The binder covered a surface of a DUF2004 domain-containing protein from Bacteroidota, where strands and neighbouring loops presented aromatic and aliphatic side chains among many acidic ones.

Target: MEQFELPYFGKVDVDRLTEEQEYMEIDFQGRKVILMWFAEEINETYFQNAKTILDDLDTFDKNNLSLLYQEFDNSEDKTVLEYLEYHLEEMHEKFTKIIGDSSTKSEKTQKLLHALKLKAIAFHDDEIVPDYVLNQEISDQVLGIYINENLEKRIAWES

Starting minibinder, 82 residues: MKLLRKIVEVRAFYDEEDGLYVIRFDTKVGAATLRVDKLNYERQMKRLEGLGVEVIVLDRFEEVPNEKLARRIFRLLMAAGR

Folding the sequences together gives this model.
């Protein structure tokens, strides 16, 4: 029986997860972040990737945010821009404090971009997926970053 | 995922006054209701269908304020549907 020990989760036996291990709230930077475990088959590489992420969530978060900031300007894949514009167009009044006195759509979306926060990390068989949100009390929409075994990242707008 | 298997009944209606969809989950550990926009509603209906969970569409029903349980179910549905 192969067991892996991970921060927050403790000993993980993918065949015998506790209900708490499947869905955990942790404190991260004064915020609640959700860890969700779905993986049923993992290998040593997956374990090491998960351990590296969980050992230093701050660095993981900063790297993911840096990617989201870069992808905001990607003219070939506008997923991040469209996510932010959706919130500006459909929920503008709910983000007044973040937007402040900005005068242009570009300035407003830039301010929303920098308000993105890590909300959850899902551990799937082949991928580890952190979710970034503006305000989950207001919006059900998330930006998921799919991280494969080779640590390659892709972004999807989901709900 | 153990919580998703505890779902007993799901009901939904569209509230024309605020333009939101109302989804109520009845589970073995409690009931919970959440109001969501159209995009989220459509995705959740797809996910519930994929799990073989029938959604009963009604004109209205009693809402149960248990946002923590409802949001937990939504997060689990989204993540499981990946």
């Amino acid at each position: 029986m192969e067991q892996f020990e991970l921060p927050y989760f403790g000993k993980v036996d993918v065949d015998r997860l506790t209900e708490e291990q499947e869905y955990m709230e942790i404190d991260f930077q004064g915020r609640k972040v959700i860890l969700m475990w779905f993986a049923e088959e993992i290998n040593e590489t997956y374990f090491q990737n998960a351990k590296t992420i969980l050992d230093d969530l701050d660095t993981f978060d900063k790297n993911n945010l840096s990617l989201l900031y870069q992808e905001f300007d990607n003219s070939e894949d506008k997923t991040v821009l469209e996510y932010l514009e959706y919130h500006l167009e459909e929920m503008h009044e709910k983000f007044t404090k973040i937007i402040g006195d900005s005068s242009t759509k570009s300035e407003k979306t830039q301010k929303l971009l920098h308000a993105l926060k890590l909300k959850a990390i899902a551990f799937h068989d082949d991928e580890i997926v952190p979710d970034y949100v503006l305000n989950q009390e207001i919006s059900d929409q998330v930006l998921g970053i799919y991280i494969n075994e080779n640590l390659e990242k892709r972004i999807a707008w989901e709900s | 995922m153990k919580l998703l298997r505890k779902i007993v009944e799901v009901r939904a209606f569209y509230d024309e006054e605020d333009g939101l969809y109302v989804i109520r989950f009845d589970t073995k550990v409690g009931a919970a209701t959440l109001r969501v926009d159209k995009l989220n509603y459509e995705r959740q209906m797809k996910r519930l269908e994929g799990l073989g969970v029938e959604v009963i569409v009604l004109d209205r029903f009693e809402e149960v304020p248990n946002e923590k349980l409802a949001r937990r179910i939504f997060r689990l549905l989204m993540a499981a549907g990946r």

All structures and all effects on binding were computed, not measured. Initially, binder helix 2 lay across target Y23, M36 and F38, while helix 1 approached target D140 and the C-terminal S159. Each candidate was made from, and compared with, the best design so far, called the reference. Edits always refer to the binder.

## Candidate 1

A first look at L3R, R71D, R72I and R75I predicted much weaker binding. In helix 2, R71 had formed a salt bridge with target D140, and R72 and R75 had met target Y23. The candidate could not be placed reliably, so its contacts were unknown.

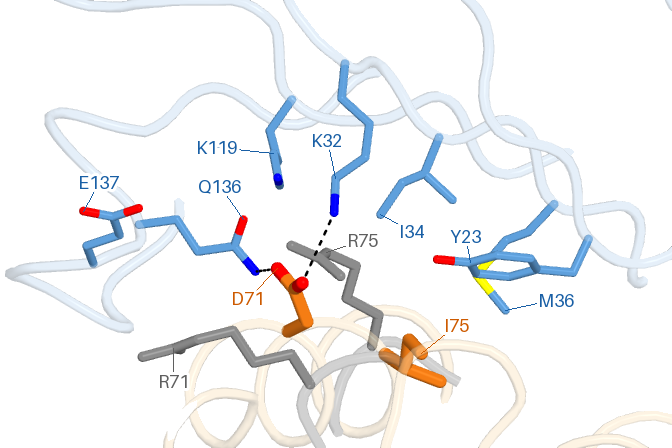
R75I and R71D near target Y23, I34 and K119, with old side chains gray, new ones orange and target residues blue. Dashes in these pictures mark polar contacts in a single prediction; a bond that most other predictions lack is treated as absent in the text.

## Candidate 2

With R72M, the reference was expected to be far outperformed. Arginine in helix 2 had rested against target Y23; in a shifted pose, methionine reached both Y23 and F38. A flexible, uncharged side chain probably suited this aromatic patch better. This became the reference.

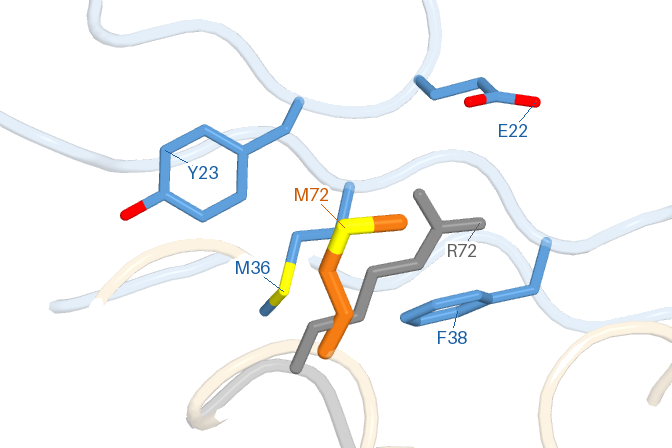
R72M near target Y23, M36 and F38, with the old binder laid onto the new pose.

## Candidate 3

The edits R5A, V36A, Q44M and K68G brought a large predicted decline. Binder Q44 (helix 1) had hydrogen-bonded to the backbone of target S159, and K68 (helix 2) to that of E19. Neither replacement side chain could do so, and glycine may have loosened the helix, but no reliable pose emerged.

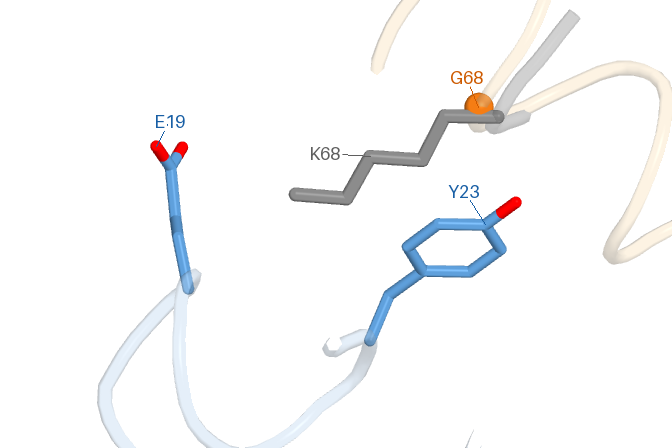
K68G near target E19 and Y23, with the variant laid onto the earlier pose.

## Candidate 4

D37S with M78R appeared to help predicted binding. Binder loop residue D37 had sat near the like-charged target D140; serine instead hydrogen-bonded to D140 and Q141. In helix 2, M78 had lain against target E158 and S159, whereas arginine formed a salt bridge with D131 and a hydrogen bond with Y146. Both edits plausibly suited the acidic surface, and they entered the reference together.

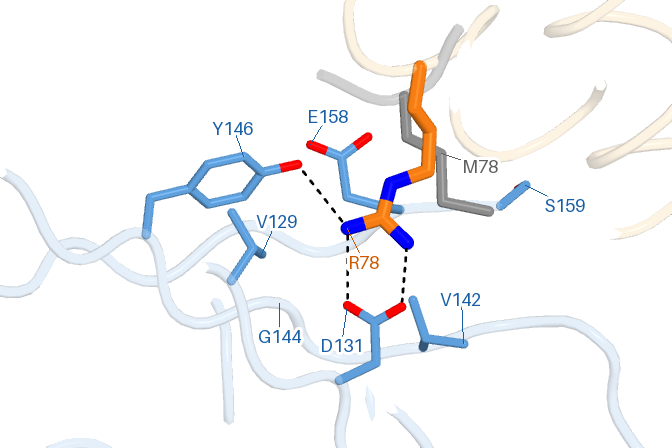
M78R near target D131, Y146 and E158.

## Candidate 5

Against Q44R and K68L, the reference was predicted to remain much the better binder. R44 kept the bond to the target S159 backbone, and L68 still touched target Y23. Binder R47 lost its own bond to S159, but the contacts did not explain so large a fall.

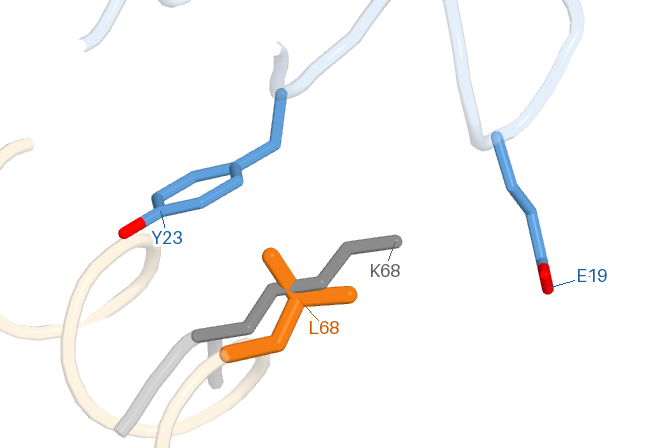
K68L near target E19 and Y23.

## Candidate 6

For L39F, R43Y, R71M and R75K, the computed outcome was a steep decline. The binder adopted a different pose, with F39 and Y43 of helix 1 against target R154. Binder R75 had spanned target M36, F38, A122 and V129 and hydrogen-bonded to H124, but neither K75 nor M71 held a steady contact. No single edit could be blamed.

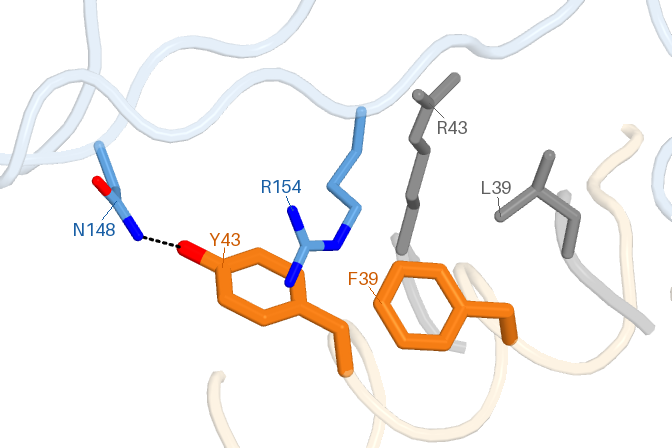
R43Y and L39F near target N148 and R154, with the old binder laid onto the new pose.

## Candidate 7

R47L with R78M looked very damaging to predicted binding. Binder R47 (helix 1) and R78 had formed salt bridges with target E158 and D131, respectively. The pose shifted and neither replacement engaged the target, suggesting that this acidic region favored positive charge.

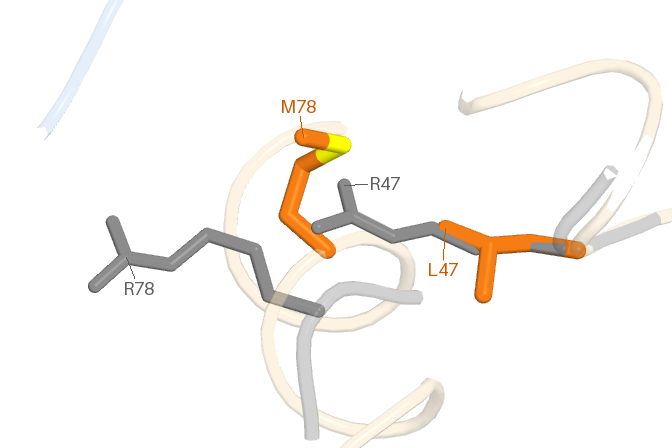
R78M and R47L, with the old binder laid onto the new pose and no target residue close enough to draw.

## Candidate 8

With V36N and R43L, the candidate was expected to fall far short of the reference. Binder V36, in strand 3, had grazed target D140; asparagine made no lasting contact. Binder R43 had hydrogen-bonded to target Q141, E158 and S159, while leucine merely leaned on S159 in a shifted pose. Either edit might have been responsible.

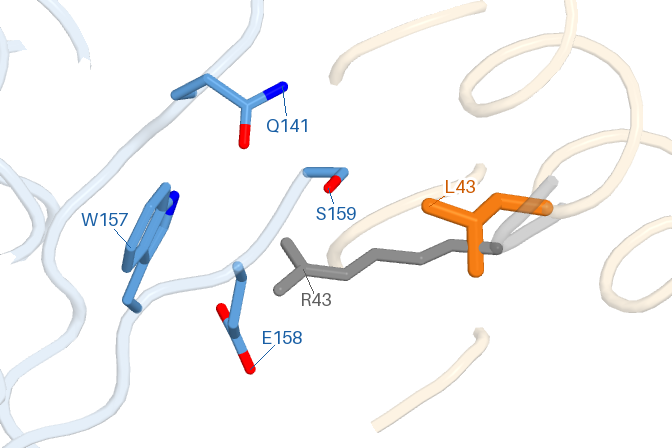
R43L near target Q141, E158 and S159.

## Candidate 9

R5E, N40T, R43V and R71S produced a predicted improvement. In helix 1, T40 kept asparagine's hydrogen bond to target D140 and added one to Q141. V43 touched only S159, so the hydrogen bonds of R43 were evidently dispensable here. S71 gave up arginine's contact with target I34 but removed a positive charge near K119, while E5, like R5, made no steady contact. Binder R75 also gained a salt bridge with target E158. All four edits joined the reference, their separate contributions unknown.

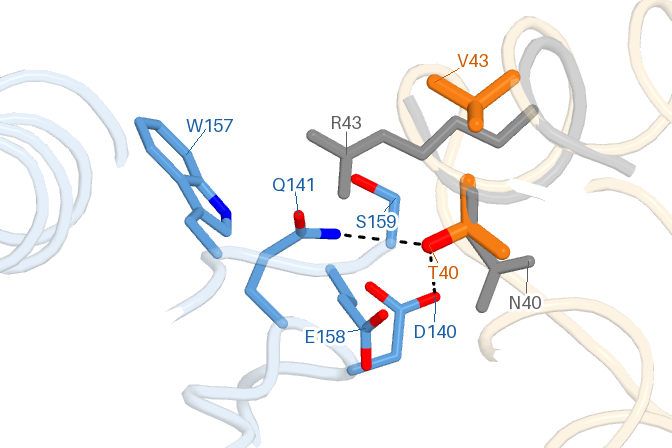
N40T and R43V near target D140, Q141 and S159.

## Candidate 10

E67L seemed neutral for predicted binding and was not kept. This helix 2 glutamate had paired with target K32 while lying near the like-charged E25; leucine only brushed Y23. Losing an attraction and a repulsion together may have balanced out.

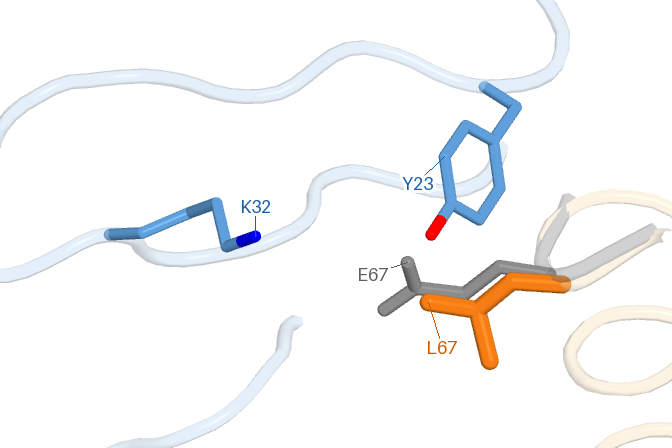
E67L near target Y23 and K32.

## Candidate 11

With E67D and R82D, the reference was expected to be roughly matched, and it stayed. The shorter D67 lost the salt bridge to target K32. At the binder's C-terminus, D82 still touched target Y146 and turned arginine's repulsion from R154 into a salt bridge, but lay near the acidic E158, perhaps offsetting that gain.

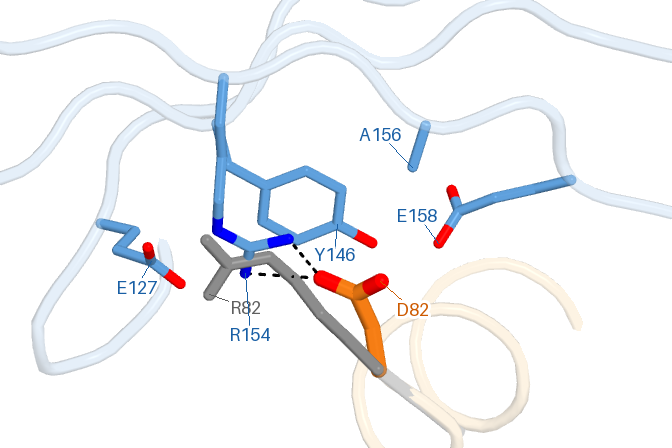
R82D near target Y146, R154 and E158.

## Candidate 12

The edit L39Q brought essentially no predicted change and was set aside. Leucine had contacted target Y86 and Q141. Glutamine kept Q141 and exchanged Y86 for a hydrogen bond to S159, apparently an even trade.

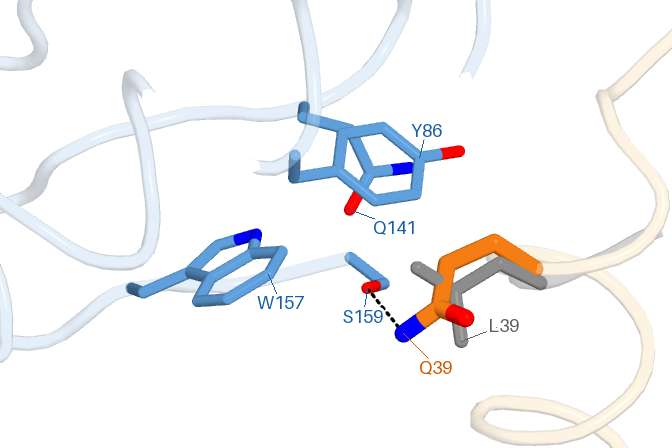
L39Q near target Y86, Q141 and S159.

## Candidate 13

V8R, S37D, T40N and R78M appeared to hurt predicted binding badly, and the pose changed. Binder position 8, in strand 1, made no steady contact either way; the other edits restored starting residues. D37 lost serine's bonds to target D140, N40 lost threonine's bond to Q141, and M78 touched only V142. The result suggested that these polar contacts mattered collectively.

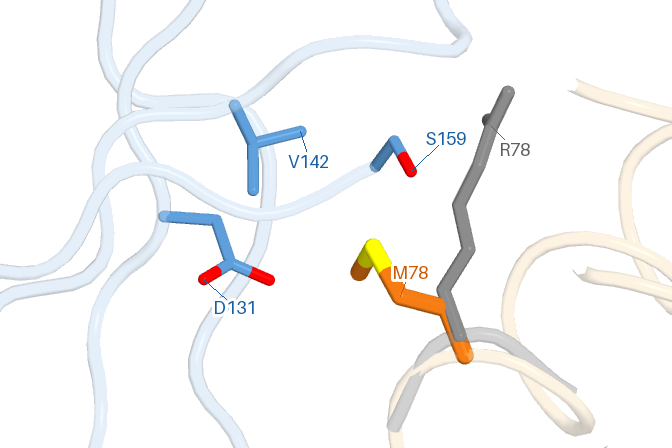
R78M near target D131, V142 and S159, with the old binder laid onto the new pose.

## Candidate 14

With K2A and L39K, the candidate was expected to roughly equal the reference, which was retained. Near the binder's N-terminus, alanine skimmed target E40 just as lysine had. K39 kept leucine's contacts with target Y86 and Q141 and added W157, probably through its long aliphatic stem.

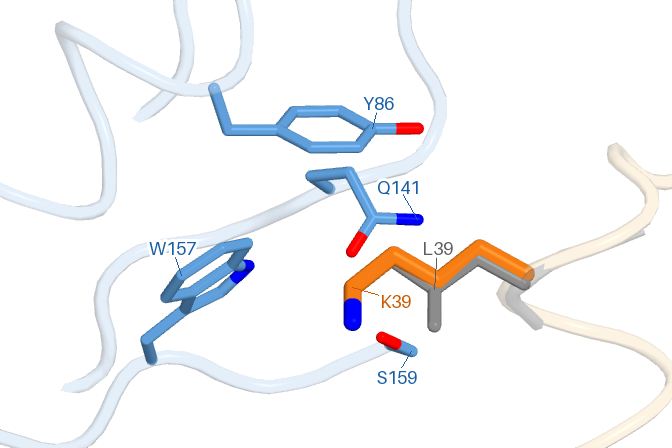
L39K near target Y86, Q141 and W157.

## Candidate 15

For R82A, the computed outcome was little change, and the edit was not adopted. Alanine still touched target Y146, without arginine's charge near R154, implying that a long side chain offered no net benefit here.

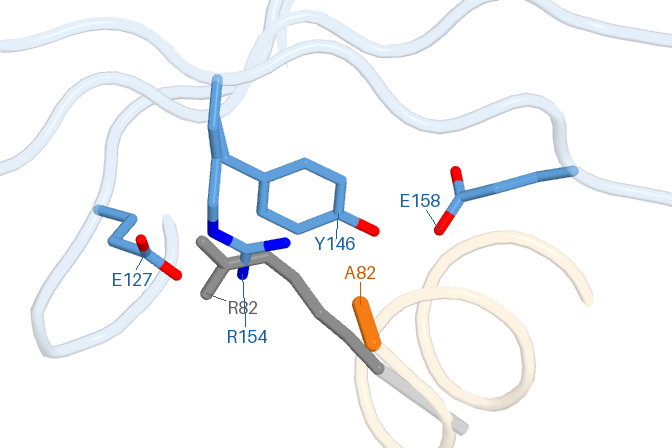
R82A near target Y146 and R154.

## Candidate 16

Q44M, K68V, S71R and R78H looked strongly unfavorable for predicted binding. M44 and V68 lost hydrogen bonds to the backbones of target S159 and E19, and R71 returned a positive charge near K119. Where R78 had bonded to the target D140 backbone and touched V142, E158 and S159, histidine reached only E158. Any of these changes could have contributed.

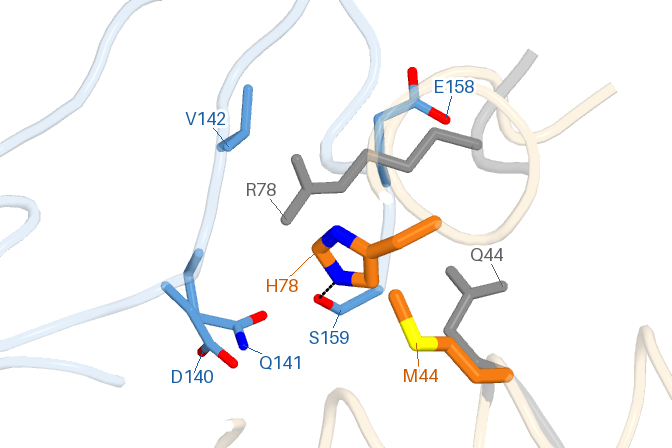
R78H and Q44M near target D140, E158 and S159.

## The resulting design

Candidate 9 was the best overall, predicted to bind far better than the start. It carried R5E, D37S, N40T, R43V, R71S, R72M and M78R.

Final sequence: MKLLEKIVEVRAFYDEEDGLYVIRFDTKVGAATLRVSKLTYEVQMKRLEGLGVEVIVLDRFEEVPNEKLASMIFRLLRAAGR

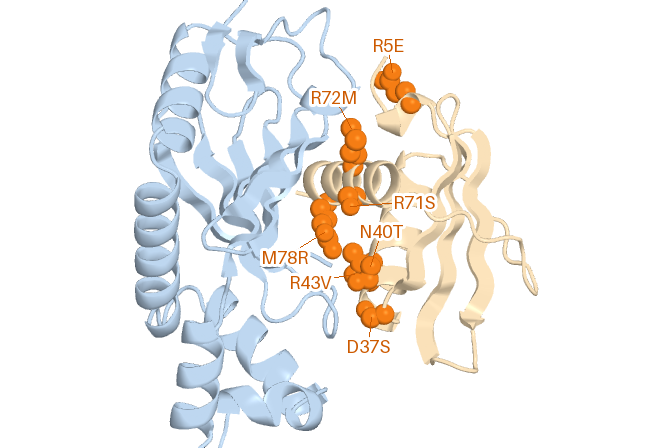
The final complex, with the target pale blue, the binder pale orange and side chains differing from the start as orange spheres.

The predictions favored a flexible hydrophobic residue at binder position 72, against target Y23, M36 and F38; R72M was the only gain traced to a single edit. Nearby, binder L76 covered target F38, and R75 lay across the hydrophobic patch while pairing with D131 and E158. Around target D140, Q141 and S159, the favored design offered small hydroxyl side chains at binder positions 37 and 40, and arginine at 78.

Binder positions 39, 67 and 82 tolerated varied chemistry, and 43 could be as small as valine. The predictions argued against an acid at 37, facing target D140, and against replacing R75, R78, or the pair Q44 and K68, which bonded to the target's backbone. Those cautions rested on combined edits, so no one residue was shown to be essential.